# Tuning a minibinder against a cupin domain

The target is a cupin type-2 domain-containing protein, possibly just one domain of it: MEKVNADELEYRNTVSGPKYLFRGPRIDWGLIRFLPGETLGAHKHNQVEETFYFTSGTGLFVADGLEYDIAPGDAFRLEPGEVHDVVNNGDEPLDAVFIKHVYRPDDKVSVEP

The starting design was a 69-residue minibinder: QKPRPLSERTAALQVRNYYRKLKERGASDEVLARLEQFLDQIDELERNGHDHEALLRIVAAAYQVFKNN

Folding the sequences together gives this model.
Amino acid sequence: MEKVNADELEYRNTVSGPKYLFRGPRIDWGLIRFLPGETLGAHKHNQVEETFYFTSGTGLFVADGLEYDIAPGDAFRLEPGEVHDVVNNGDEPLDAVFIKHVYRPDDKVSVEP
Amino acid sequence: QKPRPLSERTAALQVRNYYRKLKERGASDEVLARLEQFLDQIDELERNGHDHEALLRIVAAAYQVFKNN
Repeated sequence: MEKVNADELEYRNTVSGPKYLFRGPRIDWGLIRFLPGETLGAHKHNQVEETFYFTSGTGLFVADGLEYDIAPGDAFRLEPGEVHDVVNNGDEPLDAVFIKHVYRPDDKVSVEP
Repeated sequence: QKPRPLSERTAALQVRNYYRKLKERGASDEVLARLEQFLDQIDELERNGHDHEALLRIVAAAYQVFKNN
């Protein structure tokens, strides 16, 4: 059993960026903060499903040449290979939980009947 | 909630963020100038009417500069 407290951890850029609460072996997840004008930077993961759950602030979620408004309570799920970005075009911090899950297709023996 | 086509304003925020991050990494003046050229192209598209596919090509090119530096 492992316990952490998010307030005892630092964001990558001190006041913004990702803050991982747990890393592996099956799930990476944590908190992420974007200050006004910051973006995630366009990313894709070839084997990772990623979910964002936005808890505070507003912004834009960018995927497939489209932009979606972000409000608290919104969640976005990205299939492996989907390019996405998050843009804080507002004037307050934008906060989310992010979750990365690695699909393991070679582990079929335990899933197939 | 209905999404919108990516706007020049949003694309410019993405490219400015790439510029800022590369500058913090110590990227060359040549690399930074390429991102400034993309920002100029986005501004020109906004002035001349929206061309969605052209905008997406510019943003994709800017991302490749960022990813590779």

The binder's N-terminal loop lay along the target's Gly65 to Asp69, mostly a strand. Helix 1 crossed the target's strand residues Leu60, Asp85 and Val87 and reached its Gly37 to His43 loop, while helix 3 touched target Gly65 and Ala42.

All structures and binding effects here were computed with a model, not measured. Each mutant was built from the parent, meaning the best design up to that point, and compared with it. Mutations always refer to the binder.

## 1. Thr10Asn/Asn17Val

In helix 1, Thr10 packed against target Leu60 and hydrogen-bonded to Glu67, while Asn17 hydrogen-bonded to target Thr39. After Thr10Asn/Asn17Val, the binder was predicted to bind far more loosely. The model could not place it reliably. Valine's side chain cannot hydrogen-bond and asparagine lacks threonine's methyl, so either change may have hurt.

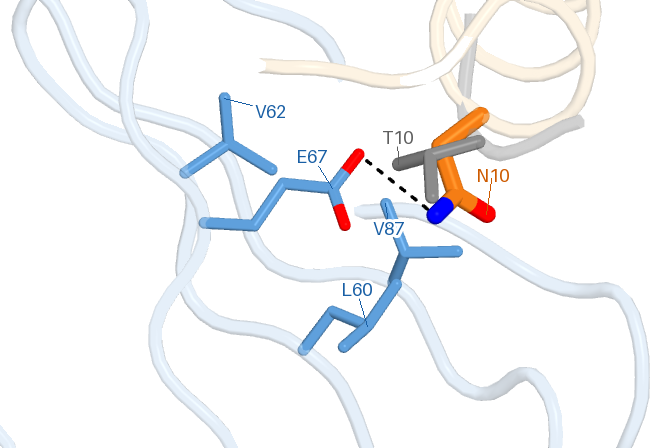
Thr10Asn near target Leu60 and Glu67, with the old side chain gray, the new one orange and target residues blue. Throughout, dashed lines are the polar contacts of just the one model drawn; the text goes by what most predictions agree on, which may be fewer bonds.

## 2. Thr10Ile/Leu13Phe

One helical turn beyond Thr10, Leu13 rested on target Val87 and Asn89. For this mutant, we'd expect weaker binding than the parent's. Phe13 additionally reached target Gly37 and Thr39, and Ile10 still touched Leu60 but lost the hydrogen bond to Glu67. Extra packing perhaps could not compensate for the missing hydroxyl.

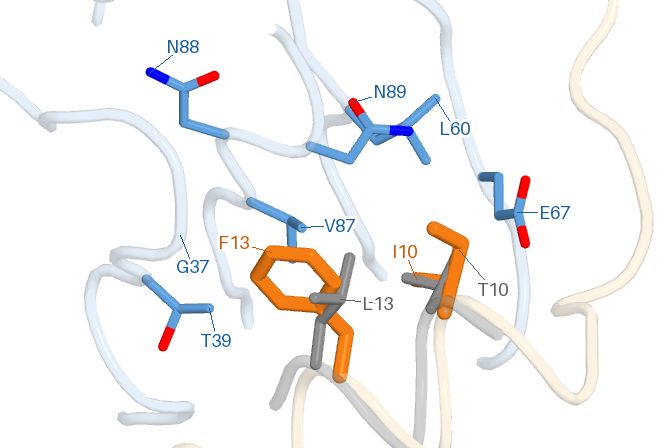
Thr10Ile and Leu13Phe among target Thr39, Leu60, Glu67 and Val87.

## 3. Gln1Met/Asn17Leu

The terminal Gln1 leaned on target Asp69, and Asn17 bonded to both the backbone and side chain of target Thr39. Gln1Met/Asn17Leu made for a much worse predicted binder. Met1 found no lasting partner, Leu17 merely packed on Thr39, and binder Tyr18 lost its bond to target Ala42. Leucine probably left Thr39's polar groups unsatisfied.

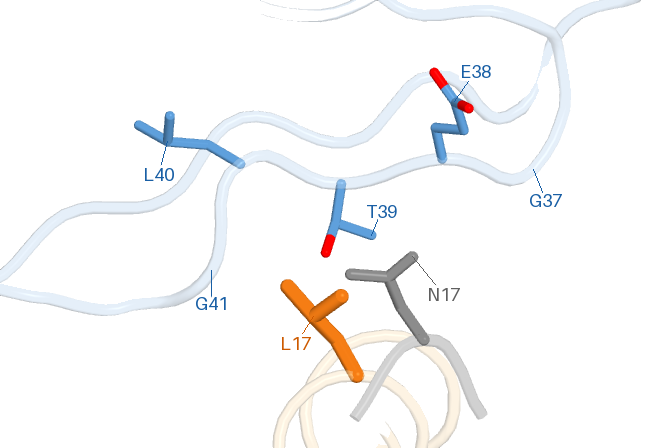
Asn17Leu beside the target loop from Gly37 to Gly41.

## 4. Thr10Tyr/Arg20Tyr

Thr10 sat against target Leu60 and Glu67, whereas Arg20, further along helix 1, only grazed target Gly37 and Glu38. With two tyrosines in their place, the binder was expected to hold on far more weakly. No dependable arrangement emerged. A ring may be too bulky for threonine's niche, though Tyr20 could also have contributed.

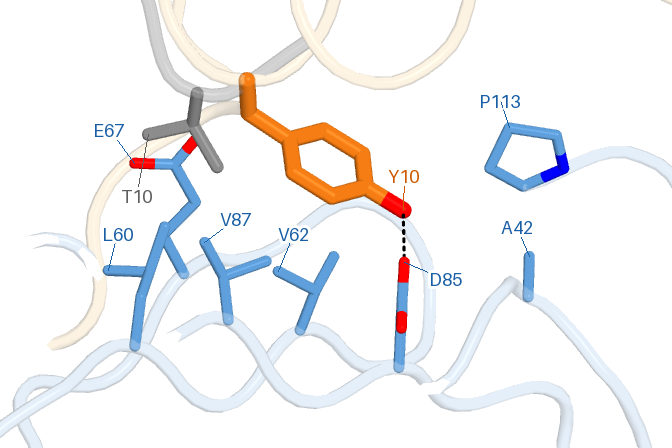
Thr10Tyr with target Leu60, Val62, Glu67 and Val87.

## 5. Gln1Asn/Leu56Ile

Gln1 touched target Asp69, and Leu56 in helix 3 lay on target Gly65. We'd expect this mutant to bind on par with the parent, which was retained. Both replacements only brushed those partners, suggesting that neither contact carried much weight.

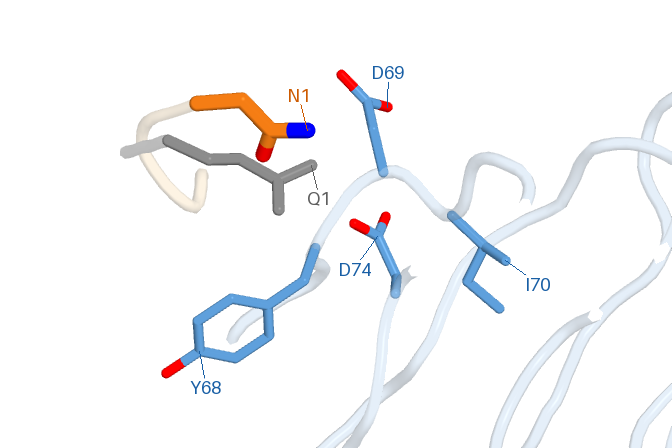
Gln1Asn near target Tyr68 and Asp69.

## 6. Arg4Tyr/Thr10Asn

In the N-terminal loop, Arg4 paired its backbone with target Glu67 and formed a salt bridge to Asp69. Thr10 also bonded to Glu67. The pair of mutations gave a far poorer predicted binder, with no trustworthy placement. Losing arginine's charge beside an acidic strand is one plausible cause, and Asn10, shared with mutant 1, is another.

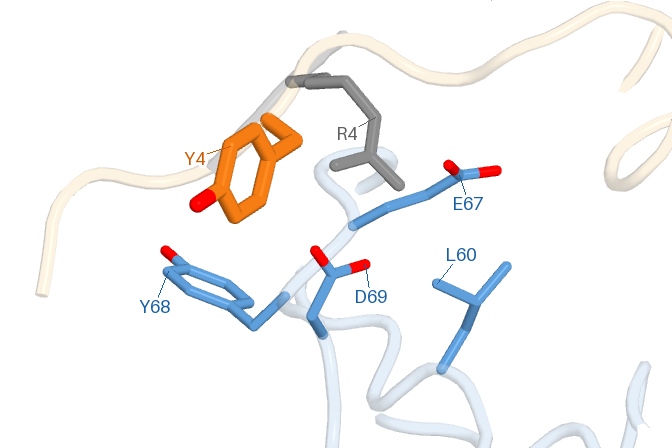
Arg4Tyr beside target Glu67 and Asp69.

## 7. Leu13Ile/Asn17Asp

Leu13 covered target Val87 and Asn89, and Asn17 gripped target Thr39. After these two conservative swaps, the binder was predicted to bind tighter, and it became the new parent.

Ile13 kept leucine's contacts and added target Gly37. Asp17 preserved both hydrogen bonds to Thr39 and also packed against Glu38. Binder Gln1's packing on target Asp69 and Tyr18's bond to target Ala42 dropped out. A closer fit to the loop with its polar contacts intact may explain the gain, but the credit cannot be divided between the mutations.

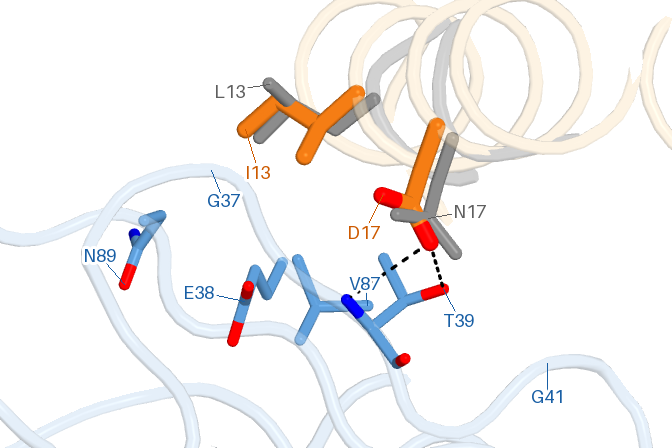
Leu13Ile and Asn17Asp with target Gly37, Glu38, Thr39 and Val87.

## 8. Tyr63Thr/Lys67His

In helix 3, Tyr63 packed on target Ala42 and hydrogen-bonded to its backbone, while Lys67 had no regular partner. Here we'd expect much stronger binding than the parent's, so both mutations were carried forward.

Thr63 kept the packing, His67 took over the hydrogen bond, and binder Tyr18 regained its own bond to the Ala42 backbone. The smaller residue at 63 may have made room for two polar rings to reach the loop, although neither mutation was tested alone.

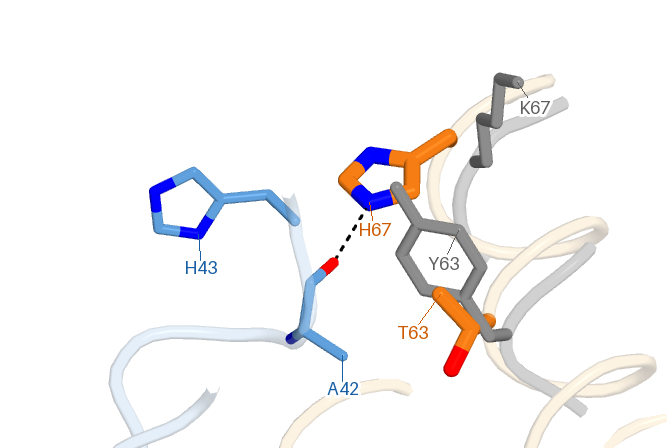
Tyr63Thr and Lys67His beside target Ala42 and His43.

## 9. Ile13Tyr/Thr63Tyr

Ile13 nestled against target Gly37, Val87 and Asn89, and Thr63 against target Ala42. Tyrosine at both made for a much worse binder in the model. The rings kept the same partners and the N-terminal loop gained contacts, but binder Thr10 and Gln14 left target Val87, and binder Arg20 lost a salt bridge it had by now formed with target Glu38. The added bulk may have nudged helix 1 away.

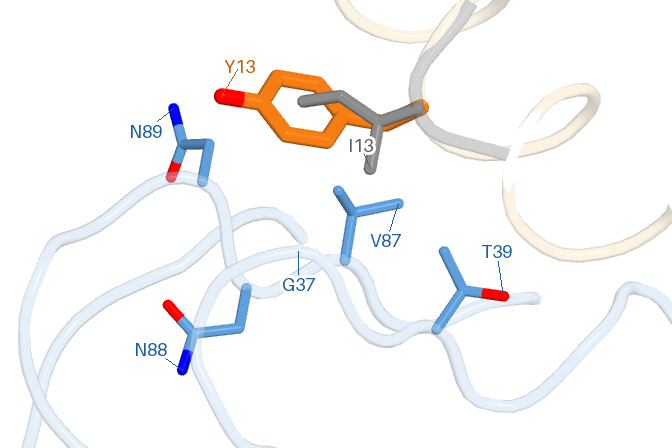
Ile13Tyr among target Gly37, Val87 and Asn89.

## 10. Ser7Thr/Thr10Phe

The loop residue Ser7 now barely reached target Glu67, while Thr10 bonded to it and packed on Leu60 and Val87. After Ser7Thr/Thr10Phe, the binder was predicted to bind much more loosely. Its position on the target became uncertain. As with tyrosine, crowding at position 10 seems plausible, and phenylalanine also lacks a hydroxyl.

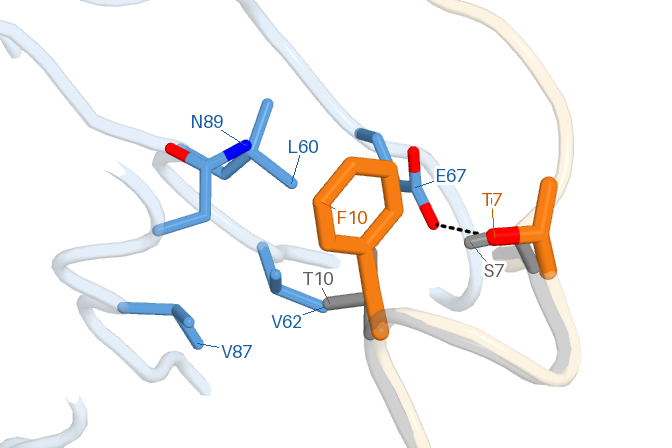
Ser7Thr and Thr10Phe near target Leu60, Glu67 and Val87.

## 11. Pro3Leu/Ile13Val

Pro3 lay on target Leu66 and Tyr68, and Ile13 spanned target Gly37, Val87 and Asn89. We'd expect far weaker binding from this mutant than from the parent. Leu3 kept proline's partners, and binder Lys2 even gained a backbone bond to target Asp69. Val13 no longer reached Asn89, so it may be too short, though that small loss hardly explains so large a drop.

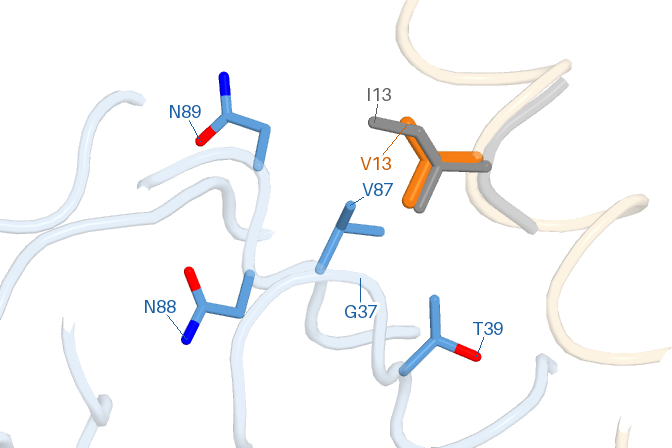
Ile13Val with target Gly37, Val87 and Asn89.

## 12. Arg20Asn/Thr63Phe

Arg20 formed the salt bridge to target Glu38, and Thr63 touched target Ala42. This combination produced a far worse predicted binder. Asn20 lost touch with the target. Phe63 still packed on Ala42, but binder Tyr18 and His67 both lost their bonds to that backbone. The ring may have obstructed them, compounding the loss of a charge pair.

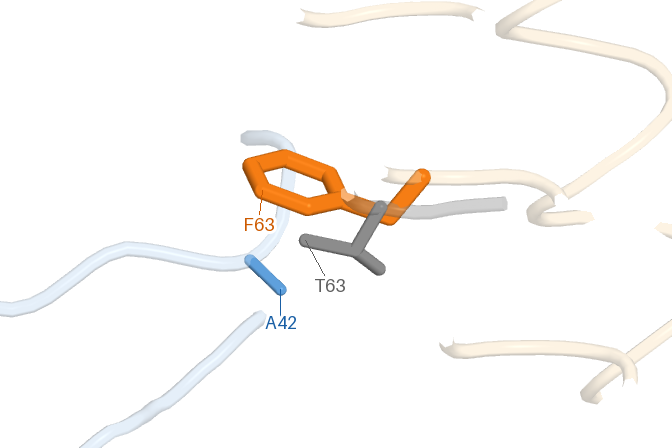
Thr63Phe against target Ala42.

## 13. Arg4Met/Ser7Tyr

Arg4 now made salt bridges to both target Glu67 and Asp69, while Ser7 skimmed Glu67. Once they were replaced, the binder was expected to bind far more weakly, and the model offered no convincing complex. Methionine cannot form salt bridges, and tyrosine may have crowded the loop against the strand.

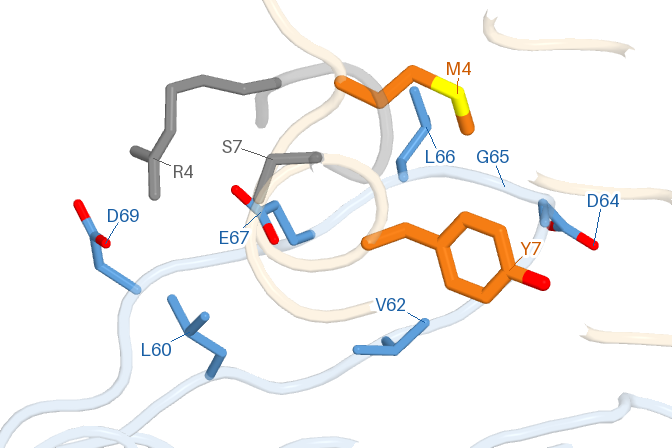
Arg4Met and Ser7Tyr, laid onto the earlier design's pose, along target Gly65 to Asp69.

## 14. Gln1Tyr/Asp17Leu

Gln1 hydrogen-bonded to target Asp69 in this parent, and Asp17 bonded twice to target Thr39. For the double mutant, we'd expect binding well below the parent's. Tyr1 made no stable contact, Leu17 only packed on Thr39, and binder Thr10 and Ile13 shed some packing. Echoing mutant 3, the hydrogen bonds at 17 appeared to help seat helix 1.

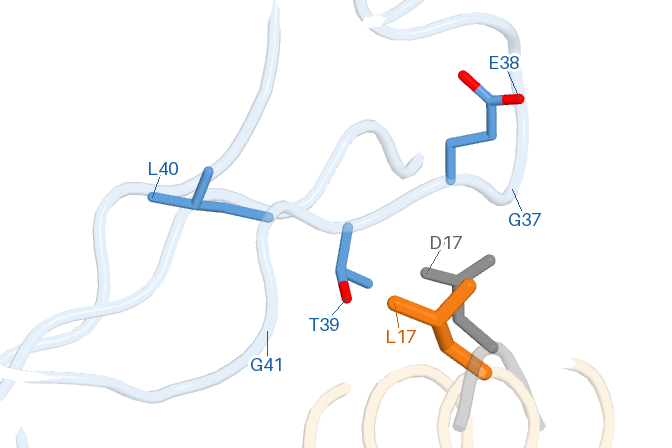
Asp17Leu beside target Glu38 and Thr39.

## 15. Arg4Met/Lys21Ile

Arg4 engaged target Glu67 and Asp69, and Lys21 in helix 1 hydrogen-bonded to the backbone of target Thr39. Removing both positive charges made for a much poorer predicted binder. Met4 kept the backbone pairing with Glu67 but neither salt bridge, and Ile21 had no consistent contact. Backbone pairing apparently could not make up for the lost polar interactions.

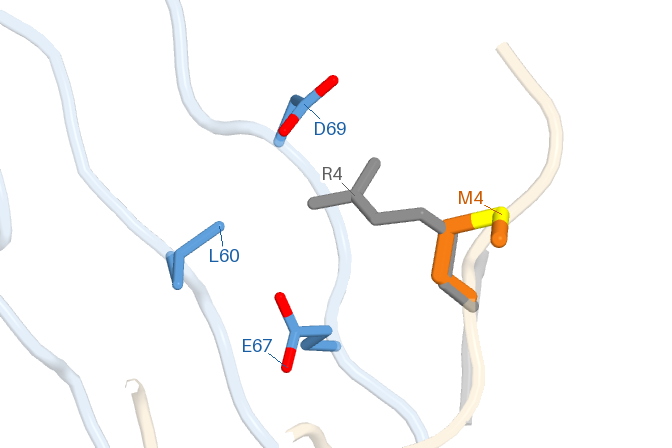
Arg4Met with target Glu67 and Asp69.

## 16. Gln1Asn/Leu6Pro

Gln1 bonded to target Asp69, while the loop residue Leu6 packed on target Val62 and made a backbone hydrogen bond with Gly65. After Gln1Asn/Leu6Pro, the binder was predicted to bind far less tightly. Asn1 kept its bond, but Pro6 lost both interactions and rested on Gly65 and Leu66 instead. Proline, which has no backbone NH, is the likelier cause, since Asn1 was tolerated in mutant 5.

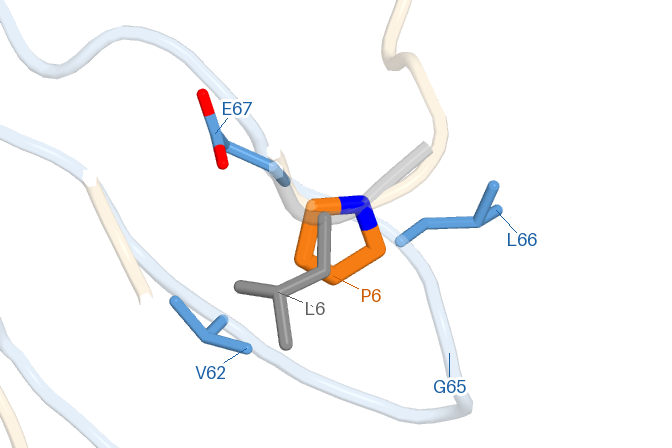
Leu6Pro near target Val62, Gly65 and Leu66.

## 17. Arg4Gln/Leu6Phe

Arg4 and Leu6 held the loop to target Glu67 and Gly65 through their backbones, with side chains reaching Glu67, Asp69 and Val62. We'd expect this mutant to bind more weakly than the parent. Both backbone bonds survived, and Phe6 packed on Val62 and Gly65. However, Gln4 formed no salt bridges, and binder Arg20 lost its bridge to target Glu38, which plausibly accounts for the decline.

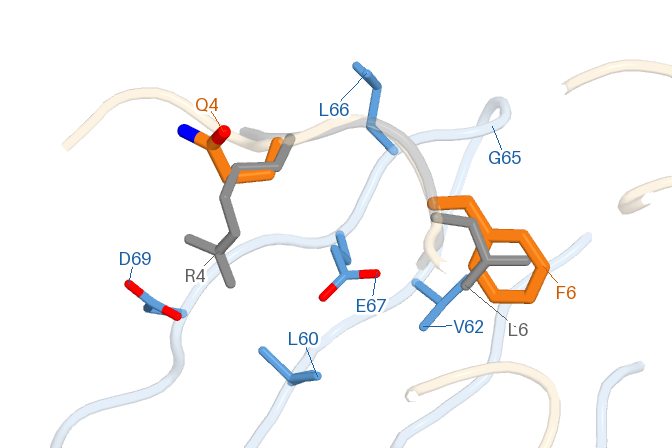
Arg4Gln and Leu6Phe with target Val62, Gly65, Glu67 and Asp69.

## 18. Gln1Glu/Pro3Gly

Gln1 contacted target Asp69, and Pro3 sat on target Leu66 and Tyr68. Gln1Glu/Pro3Gly left predicted binding essentially unchanged, and the parent stayed. Both new residues made only glancing contact, while binder Arg4 gained packing on target Glu67. The tip of the loop seemed to contribute little.

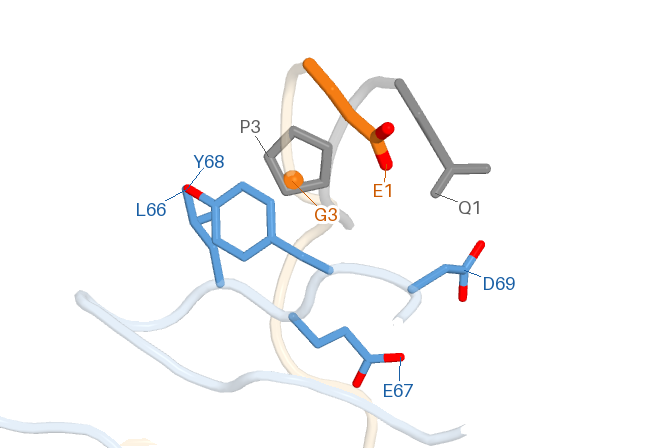
Gln1Glu and Pro3Gly beside target Leu66 to Asp69.

## What this target wants

The best design was mutant 8, carrying Leu13Ile/Asn17Asp/Tyr63Thr/Lys67His and predicted to bind far better than the start: QKPRPLSERTAAIQVRDYYRKLKERGASDEVLARLEQFLDQIDELERNGHDHEALLRIVAAATQVFHNN

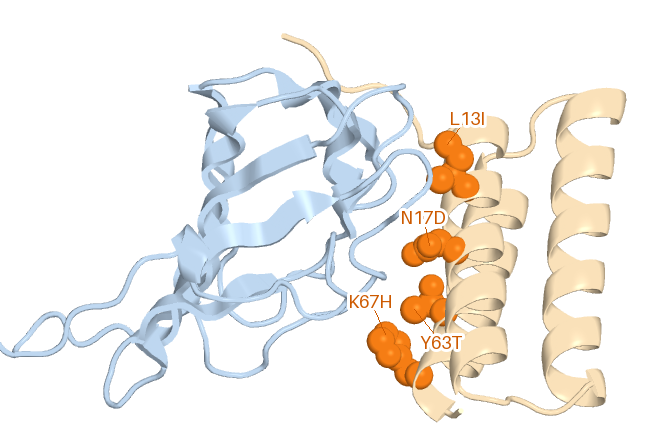
The final complex, with the target pale blue, the binder pale orange and the side chains changed from the start as orange spheres.

Because mutations came in pairs, the preferences at individual positions are inferences.

Along the target's acidic strand, the predictions favor arginine at binder position 4 to bridge Glu67 and Asp69, and a residue such as Leu6 that covers Val62 while bonding its backbone to Gly65. Binder positions 1, 3 and 56 tolerated some substitutions.

In helix 1, they favor threonine at 10, small enough to fit against target Leu60 and Val87 yet able to bond to Glu67, and a mid-sized aliphatic residue such as isoleucine at 13. Binder Gln14 supplied a bond to target Asp85 but was never varied.

At the target's Gly37 to His43 loop, they favor polar partners from the binder: Asp17 and Lys21 for Thr39, Arg20 for Glu38, and Tyr18 and His67 for the Ala42 backbone, with a small Thr63 alongside.

They argue against aromatic rings at 10, 13 or 63, proline at 6, neutral residues at 4 and hydrophobic ones at 17. Extra packing generally did not compensate for lost hydrogen bonds or salt bridges.